Recognizing a helical surface of an AraC family regulator

A tyrosine offers a binder both a flat ring to lean on and a hydroxyl for hydrogen bonding. One sits among leucines and isoleucines in the site considered here, on an AraC family transcriptional regulator from Parablautia. All structures and binding outcomes below come from computation, not measurement.

Target sequence: MSSHCCRLGILKIPPPLDLTCKIIAYIGNNFREEITLPLLAKKFGVGKYTLSRIFSNVLGISLPSYLNSLRIEYAIYLLQRTDMDIINVAIESGYHNQQTFNRIFKNVKGCTPREYRQAHKKAVPKQPTAGIKLARQESCGDYNPLGYI

Starting binder sequence: MKKNKIPAIIQANVLFDILERNFKSKKSDYEALIQIAFYLIAKGKNKGDDDDEEYKEEMEKLEKRIEKLIKKYEQ

Computed backbone of the complex, before any changes:
């Protein structure tokens, strides 16, 4: 017998959570853009109380932290899959300031973007399946909780 | 396709990292995050992804991660 109701193609989202899912999906599809609480409130027709509940109670992290998590994961993809300059990696990941990108990247990964690329440069396939595969982080003195196990 | 598109698998794994780092004592809270991850994965799936070996491999890893998380929270 297959327990494949969990097979990722079947969604049973209760109605109160449906709006939360839409907001989170919007953030994930637009993380490269400026996303603020006022923008979300206007776009989804919700007040700050609803948004505060999503970030404080459902996610347990702030909107900026969630954005940075997504942006850093995309930056890692670019570092491993392309020869794009570090400055352009930052821009393509949604950062307008390389100083901010370097700081956040080092805080999250424990090393610079350049060091990260050097540690993982051997795993660059030519496939156009952008963003599906995440490389493991093996150096720079951190343990990657993003692991595909 | 679009340059700013991020795979739903990346998004789901960020949510699972949140679950691992911010232990949710309430069942409704961790179930909500798992349901959001399922929604994102289903929403982000493209036609032909089932034939992509890399996609299939990543989905299998994700399914195993989900099973471990569910067991951890249901103990």
């Amino acid at each position: 017998m297959s327990s494949h109701c969990c097979r990722l193609g079947i969604l049973k989202i209760p109605p109160p959570l449906d709006l939360t899912c839409k907001i989170i999906a919007y953030i994930g599809n637009n993380f490269r853009e400026e996303i603020t609480l006022p923008l979300l409130a206007k776009k989804f027709g919700v007040g700050k109380y609803t948004l505060s509940r999503i970030f404080s109670n459902v996610l347990g992290i702030s909107l900026p932290s969630y954005l940075n998590s997504l942006r850093i994961e995309y930056a890692i993809y670019l570092l491993q899959r392309t020869d794009m300059d570090i400055i352009n990696v930052a821009i393509e990941s949604g950062y307008h300031n390389q100083q901010t990108f370097n700081r956040i990247f080092k805080n999250v990964k424990g090393c610079t973007p350049r060091e990260y690329r050097q540690a993982h440069k051997k795993a660059v396939p030519k496939q156009p399946t952008a963003g599906i595969k995440l490389a493991r982080q093996e150096s720079c003195g951190d343990y990657n909780p993003l692991g595909y196990i | 396709m679009k340059k700013n598109k991020i795979p739903a698998i990346i998004q789901a794994n960020v949510l699972f990292d949140i679950l691992e780092r911010n232990f949710k004592s309430k069942k409704s809270d961790y179930e909500a995050l798992i349901q959001i991850a399922f929604y994102l994965i289903a929403k982000g799936k493209n036609k032909g992804d089932d034939d992509d070996e890399e996609y299939k491999e990543e989905m299998e890893k994700l399914e195993k991660r989900i099973e471990k998380l569910i067991k951890k929270y249901e103990q």

The 75-residue binder has three helices. The first lies along target Tyr66, Leu70, Glu73 and Tyr74, the second covers target Cys21, Ile24 and Val58, and the third forms a salt bridge to target Arg81. Each trial makes swaps in the current lead, initially this design, and is compared with it.

The first trial is I9L+Q11N, and predicted binding is reduced. Binder position 9 has no steady contact with either side chain. Asn11 keeps the glutamine's packing on target Gly28 and Leu70 and adds hydrogen bonds to Tyr66 and the Ile24 backbone, so the contacts do not explain the loss.

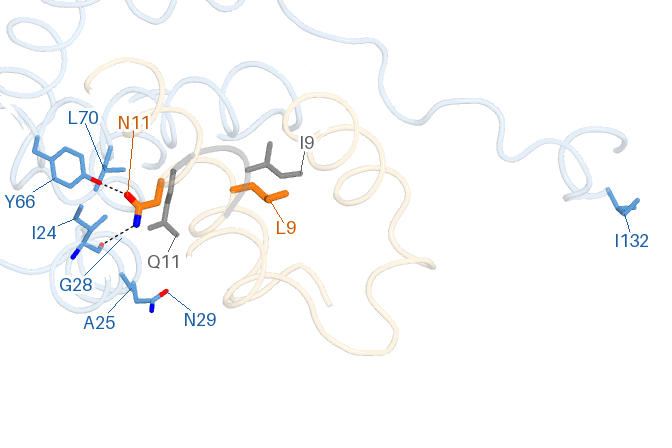
Q11N and I9L near target Ile24, Gly28, Tyr66 and Leu70, with old side chains gray, new ones orange and target residues blue. In every panel, a dashed line is a polar contact in that particular model; the text counts only contacts that most of the models share.

I10V+I41L comes out ahead in the prediction and becomes the current lead. Binder Ile10 packs only on target Glu73, whereas Val10 also meets Tyr74 and Tyr77. The smaller side chain may let the helix settle against the rings. Binder position 41 stays off the target, but neither swap is tested alone.

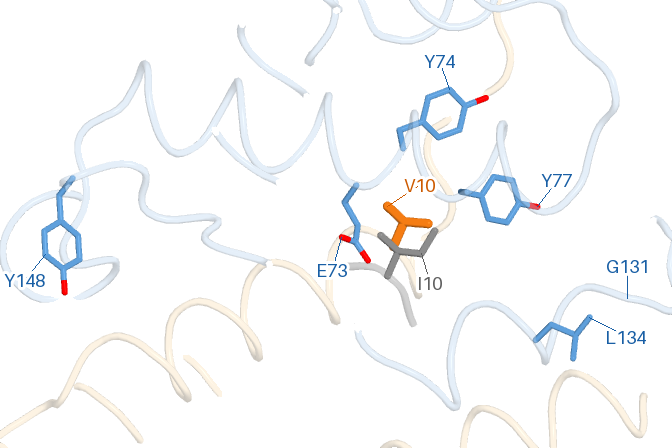
I10V beside target Glu73, Tyr74 and Tyr77.

K3R+D29M+E58R is predicted to be very harmful. Binder Met29 gains packing on target Asn57 and Val58, but Arg3 only grazes target Arg32, on which the lysine rests. Binder Arg58 brings a positive charge near target Arg81, a possible source of repulsion in this pose. Binder Lys24 also loses two hydrogen bonds to the target backbone.

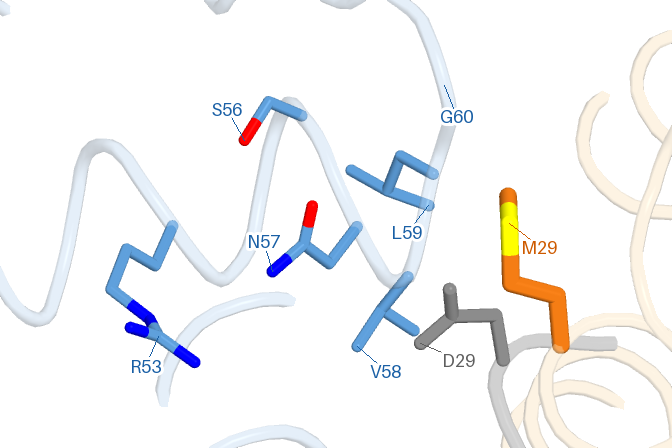
D29M near target Arg53, Asn57 and Val58.

For I6N+R21W+E63L, the predicted effect is negative. Binder Ile6 nestles among target Gly28, Phe31, Leu70 and Tyr74, while Asn6 holds none of them, plausibly because a small amide suits this oily patch poorly. Binder Trp21 finds target Lys133 and Arg136, outside the main site, and position 63 remains out of contact.

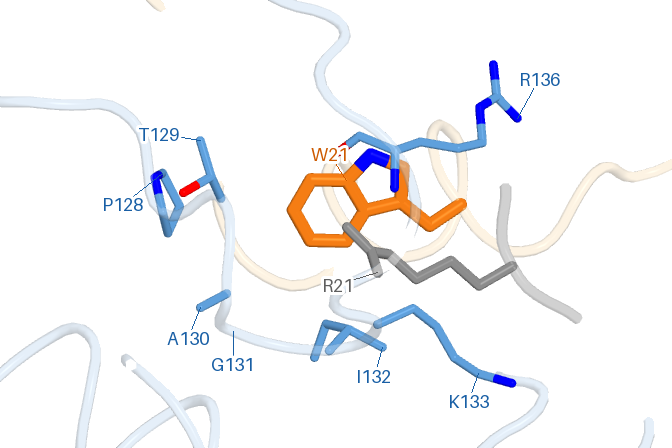
R21W beside target Lys133 and Arg136.

Predicted binding is reduced with I36M+E58R. Binder Met36 keeps the isoleucine's contacts with target Cys21 and Ile24 and extends to Pro16 and Ala25. Binder Arg58 this time pairs with target Glu73 and hydrogen bonds to Gln80. As the pose shifts, however, binder Lys24 again loses its bonds to the target backbone, which may offset these gains.

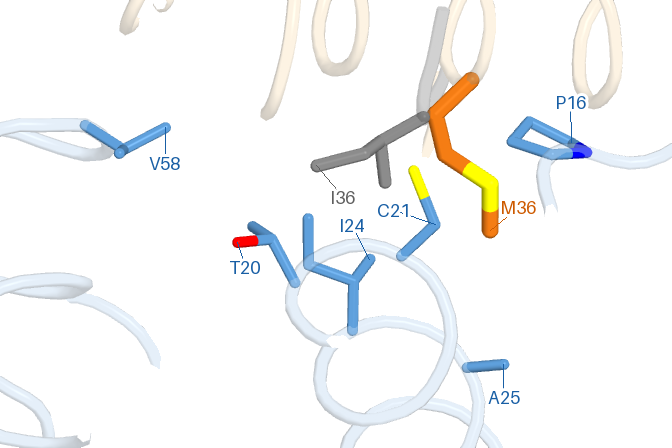
I36M among target Pro16, Cys21, Ile24 and Ala25.

K5Y+I6W+D50H falls far behind in the prediction. Binder Trp6 lies against target Tyr77 and Arg81, hydrogen bonding to the former, and abandons the isoleucine's patch around Phe31. The indole may be too bulky to sit there. Binder Tyr5 and His50 make no lasting contact.

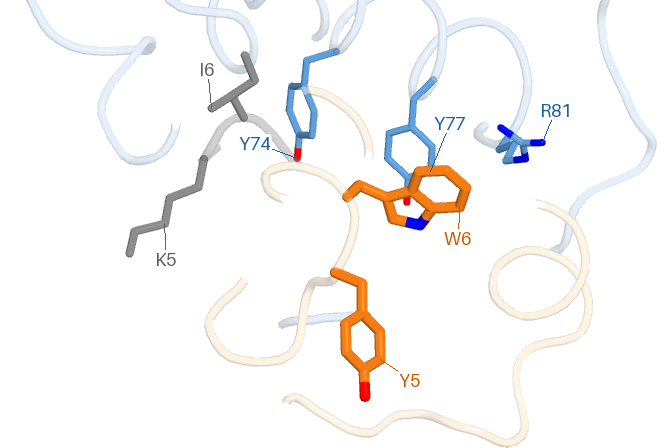
I6W and K5Y near target Tyr74, Tyr77 and Arg81, with the old binder laid onto the new pose.

With I18V+D50K+K56L, predicted binding is sharply reduced. Binder Ile18 spans target Leu59, Ile61 and Tyr66, but valine, one carbon shorter, reaches only Ile61 and probably underfills this hydrophobic cluster. The other two positions are away from the target, though they could affect the binder's fold.

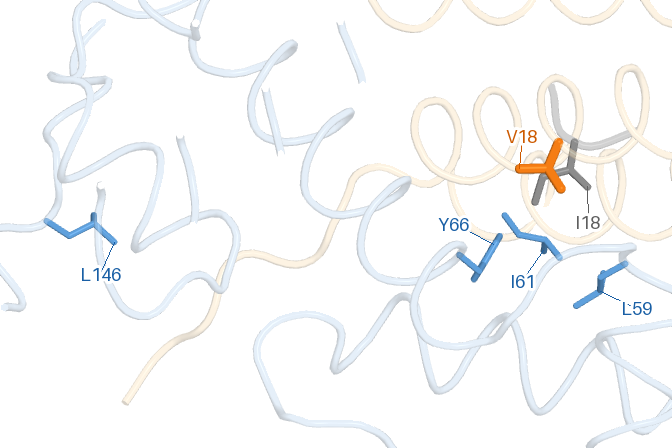
I18V beside target Leu59, Ile61 and Tyr66.

N4H+V10I leaves predicted binding essentially unchanged, and the current lead stays. Binder His4 keeps the hydrogen bond to target Arg32, which uses the binder's backbone and needs no particular side chain. Binder Ile10 holds target Glu73 and Tyr77 but loses Tyr74. This cautions against crediting valine alone for the earlier gain.

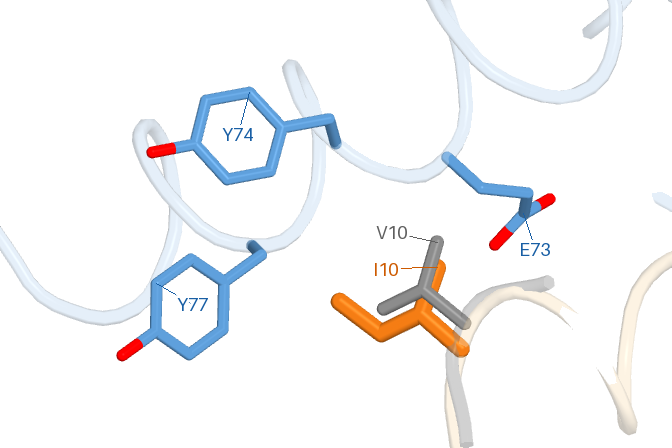
V10I beside target Glu73, Tyr74 and Tyr77.

The predicted effect of L40A+A42D+K61Q is strongly negative. Binder Leu40 rests on target Ala25, and alanine is too short to keep that contact. Binder Gln61 merely brushes target Glu138. Binder Asp42 makes no contact, but aspartate is a poor helix former and may unsettle the second helix.

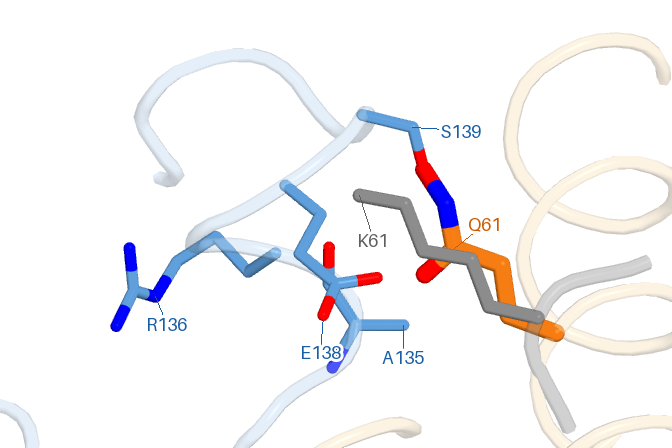
K61Q near target Arg136 and Glu138, with the old binder laid onto the new pose.

I6Q+Q11H is predicted to be severely harmful. Binder His11 preserves packing on target Gly28 and Leu70 and adds a hydrogen bond to Tyr66. Binder Gln6, like asparagine before it, loses all the isoleucine's contacts, which makes it the likelier culprit.

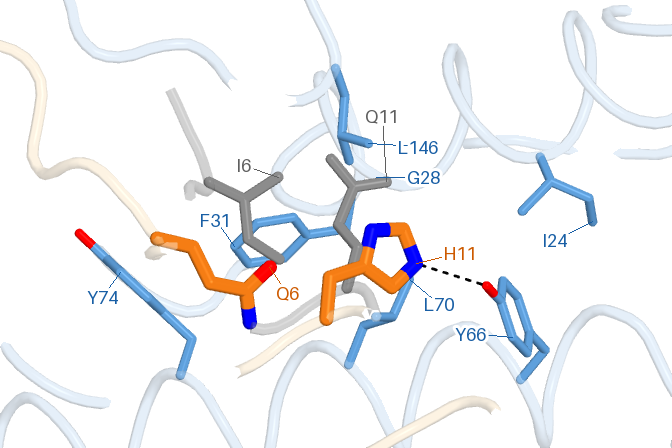
Q11H and I6Q near target Gly28, Phe31, Tyr66, Leu70 and Tyr74.

Predicted binding is improved by P7Q+N13T, which is carried forward. Binder Pro7 packs on target Tyr74 and Tyr77, but has no polar side chain to offer. Gln7 lies on target Phe31 and hydrogen bonds to Arg32 and the Asn29 backbone, suiting a spot where aromatic and polar groups meet. Binder Thr13 packs on target Glu73, which the asparagine hardly reaches. Either swap may contribute. In the new pose, binder Ile6 leaves target Phe31 and gains Tyr77.

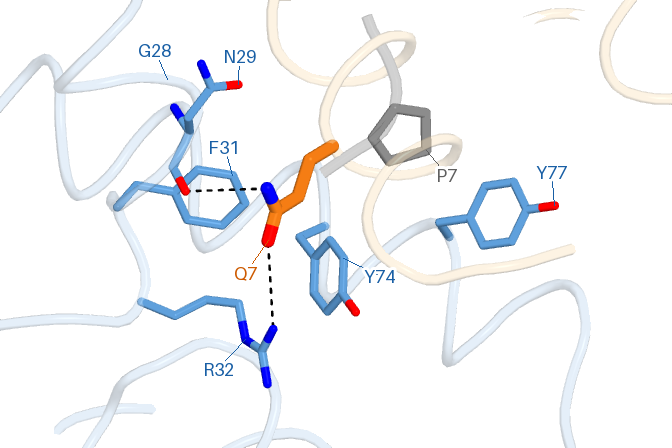
P7Q among target Asn29, Phe31, Arg32, Tyr74 and Tyr77.

D29E+Q35H comes out behind in the prediction. In the current lead, binder Asp29 forms a salt bridge with target Arg53 and packs on Asn57 and Val58. Glutamate keeps the charge but loses these contacts, suggesting that length matters in this loop. Binder His35 gives up the glutamine's contact with target Ile13 and only skims Pro15.

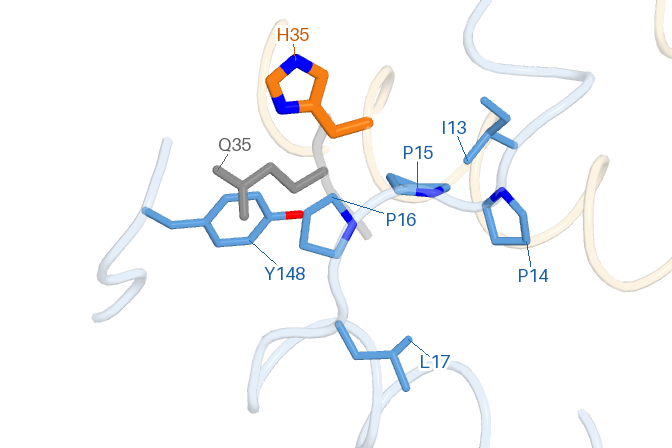
Q35H near target Ile13, Pro15 and Leu17.

N22Q+L33M+G48A is predicted to be helpful, giving a new current lead. Binder Asn22 hydrogen bonds to the backbone of target Leu59, and the longer Gln22 reaches that of Val58 too. Binder Met33 packs on both residues, where leucine meets only Val58. Together they may grip this helix end more fully, while binder Ala48 stays clear of the target. Binder Gln11 also gains a hydrogen bond to the target's Ile24 backbone.

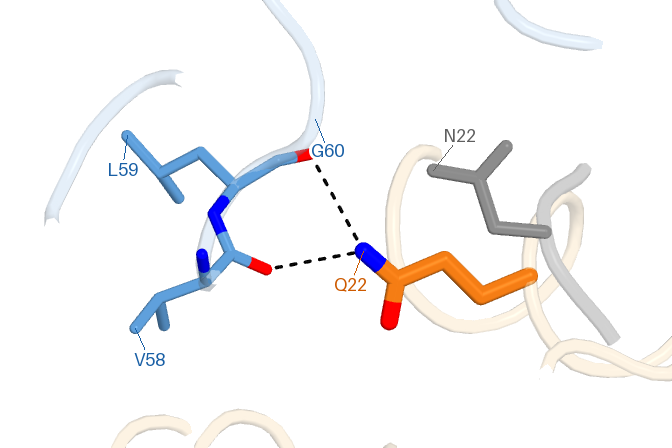
N22Q beside target Val58, Leu59 and Gly60, with the old binder laid onto the new pose.

Predicted binding is greatly reduced by I6V+I9S. Binder Val6 still packs on target Tyr74 and Tyr77, and position 9 still has no steady partner, so these contacts explain little. Both swaps remove hydrophobic bulk, which might loosen the first helix, and binder Gln11 does lose its bond to target Ile24.

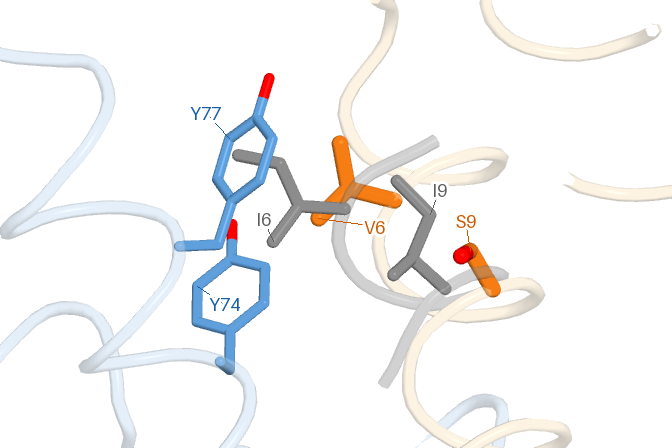
I6V and I9S near target Tyr74 and Tyr77.

For Q7L+Q11N+Q35L, the predicted effect is negative. Binder Leu7 still packs on target Phe31 and Tyr74 but cannot make the glutamine's two hydrogen bonds, a plausible cost. Binder Asn11 gains a bond to target Tyr66 while losing packing on Ile24. Binder Leu35 rests on target Leu17, as the glutamine does.

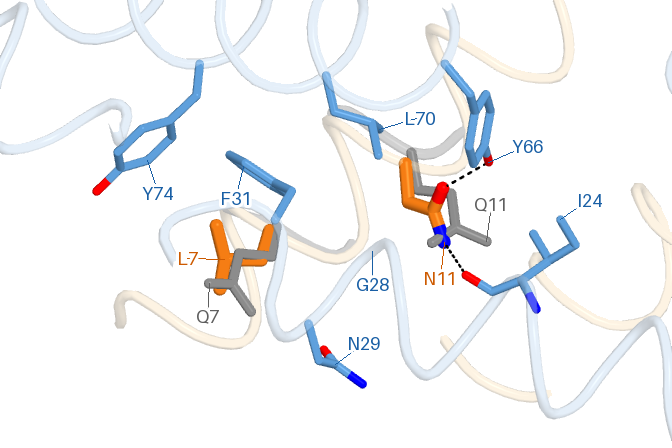
Q11N and Q7L near target Ile24, Asn29, Phe31, Tyr66 and Tyr74.

I18V+Y39V is predicted to be harmful. Binder Val18 leaves target Ile61 and Tyr66 for Leu146, again suggesting that valine is too short for the cluster. Binder Val39 retains the tyrosine's contact with target Cys21, although nearby Lys43 loses its hold on target Ala25.

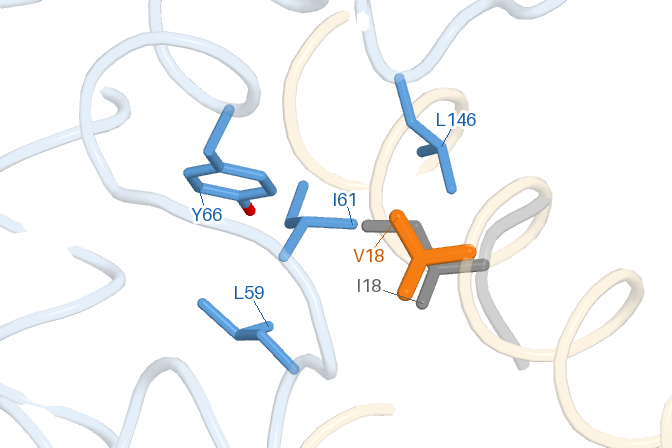
I18V near target Ile61, Tyr66 and Leu146.

The best design overall carries P7Q+I10V+N13T+N22Q+L33M+I41L+G48A. Its predicted binding is much improved over the start, and its interface is modelled with confidence.

Final binder sequence: MKKNKIQAIVQATVLFDILERQFKSKKSDYEAMIQIAFYLLAKGKNKADDDDEEYKEEMEKLEKRIEKLIKKYEQ

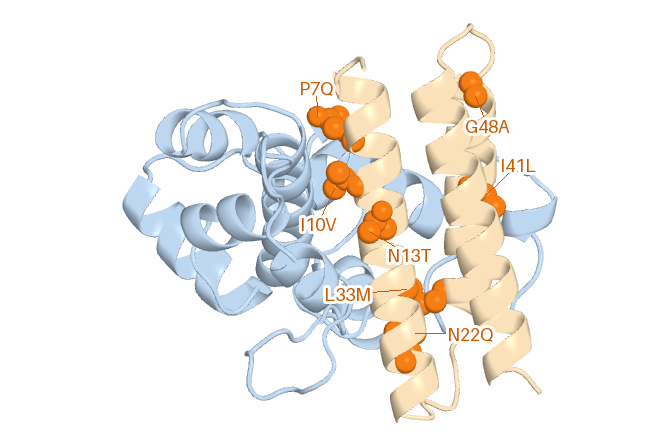
The final complex, with the target pale blue, the binder pale orange and side chains that differ from the start as orange spheres.

The predictions favor a hydrophobic first helix face with well-placed amides. On the binder, that means isoleucine at 6 against target Tyr74 and Tyr77, valine or isoleucine at 10, valine at 14 over target Tyr66 and Leu70, and isoleucine at 18 by target Ile61. Glutamines at binder positions 7, 11 and 22 supply hydrogen bonds to the target backbone at Asn29, Ile24 and Val58 to Leu59, respectively. Binder Met33, Ile36 and Tyr39 cover the nonpolar surface from target Cys21 to Leu59, and binder Glu54 and Glu58 pair with target Arg81.

The predictions disfavor designs with polar, bulkier or smaller residues at binder position 6, shortened side chains at 18 or 40, replacements for Gln11 or Asp29, or arginine at 58. Added hydrogen bonds to target Tyr66 appear only in designs that fall behind. Since swaps come in groups and the pose shifts each time, these preferences are inferences about individual positions.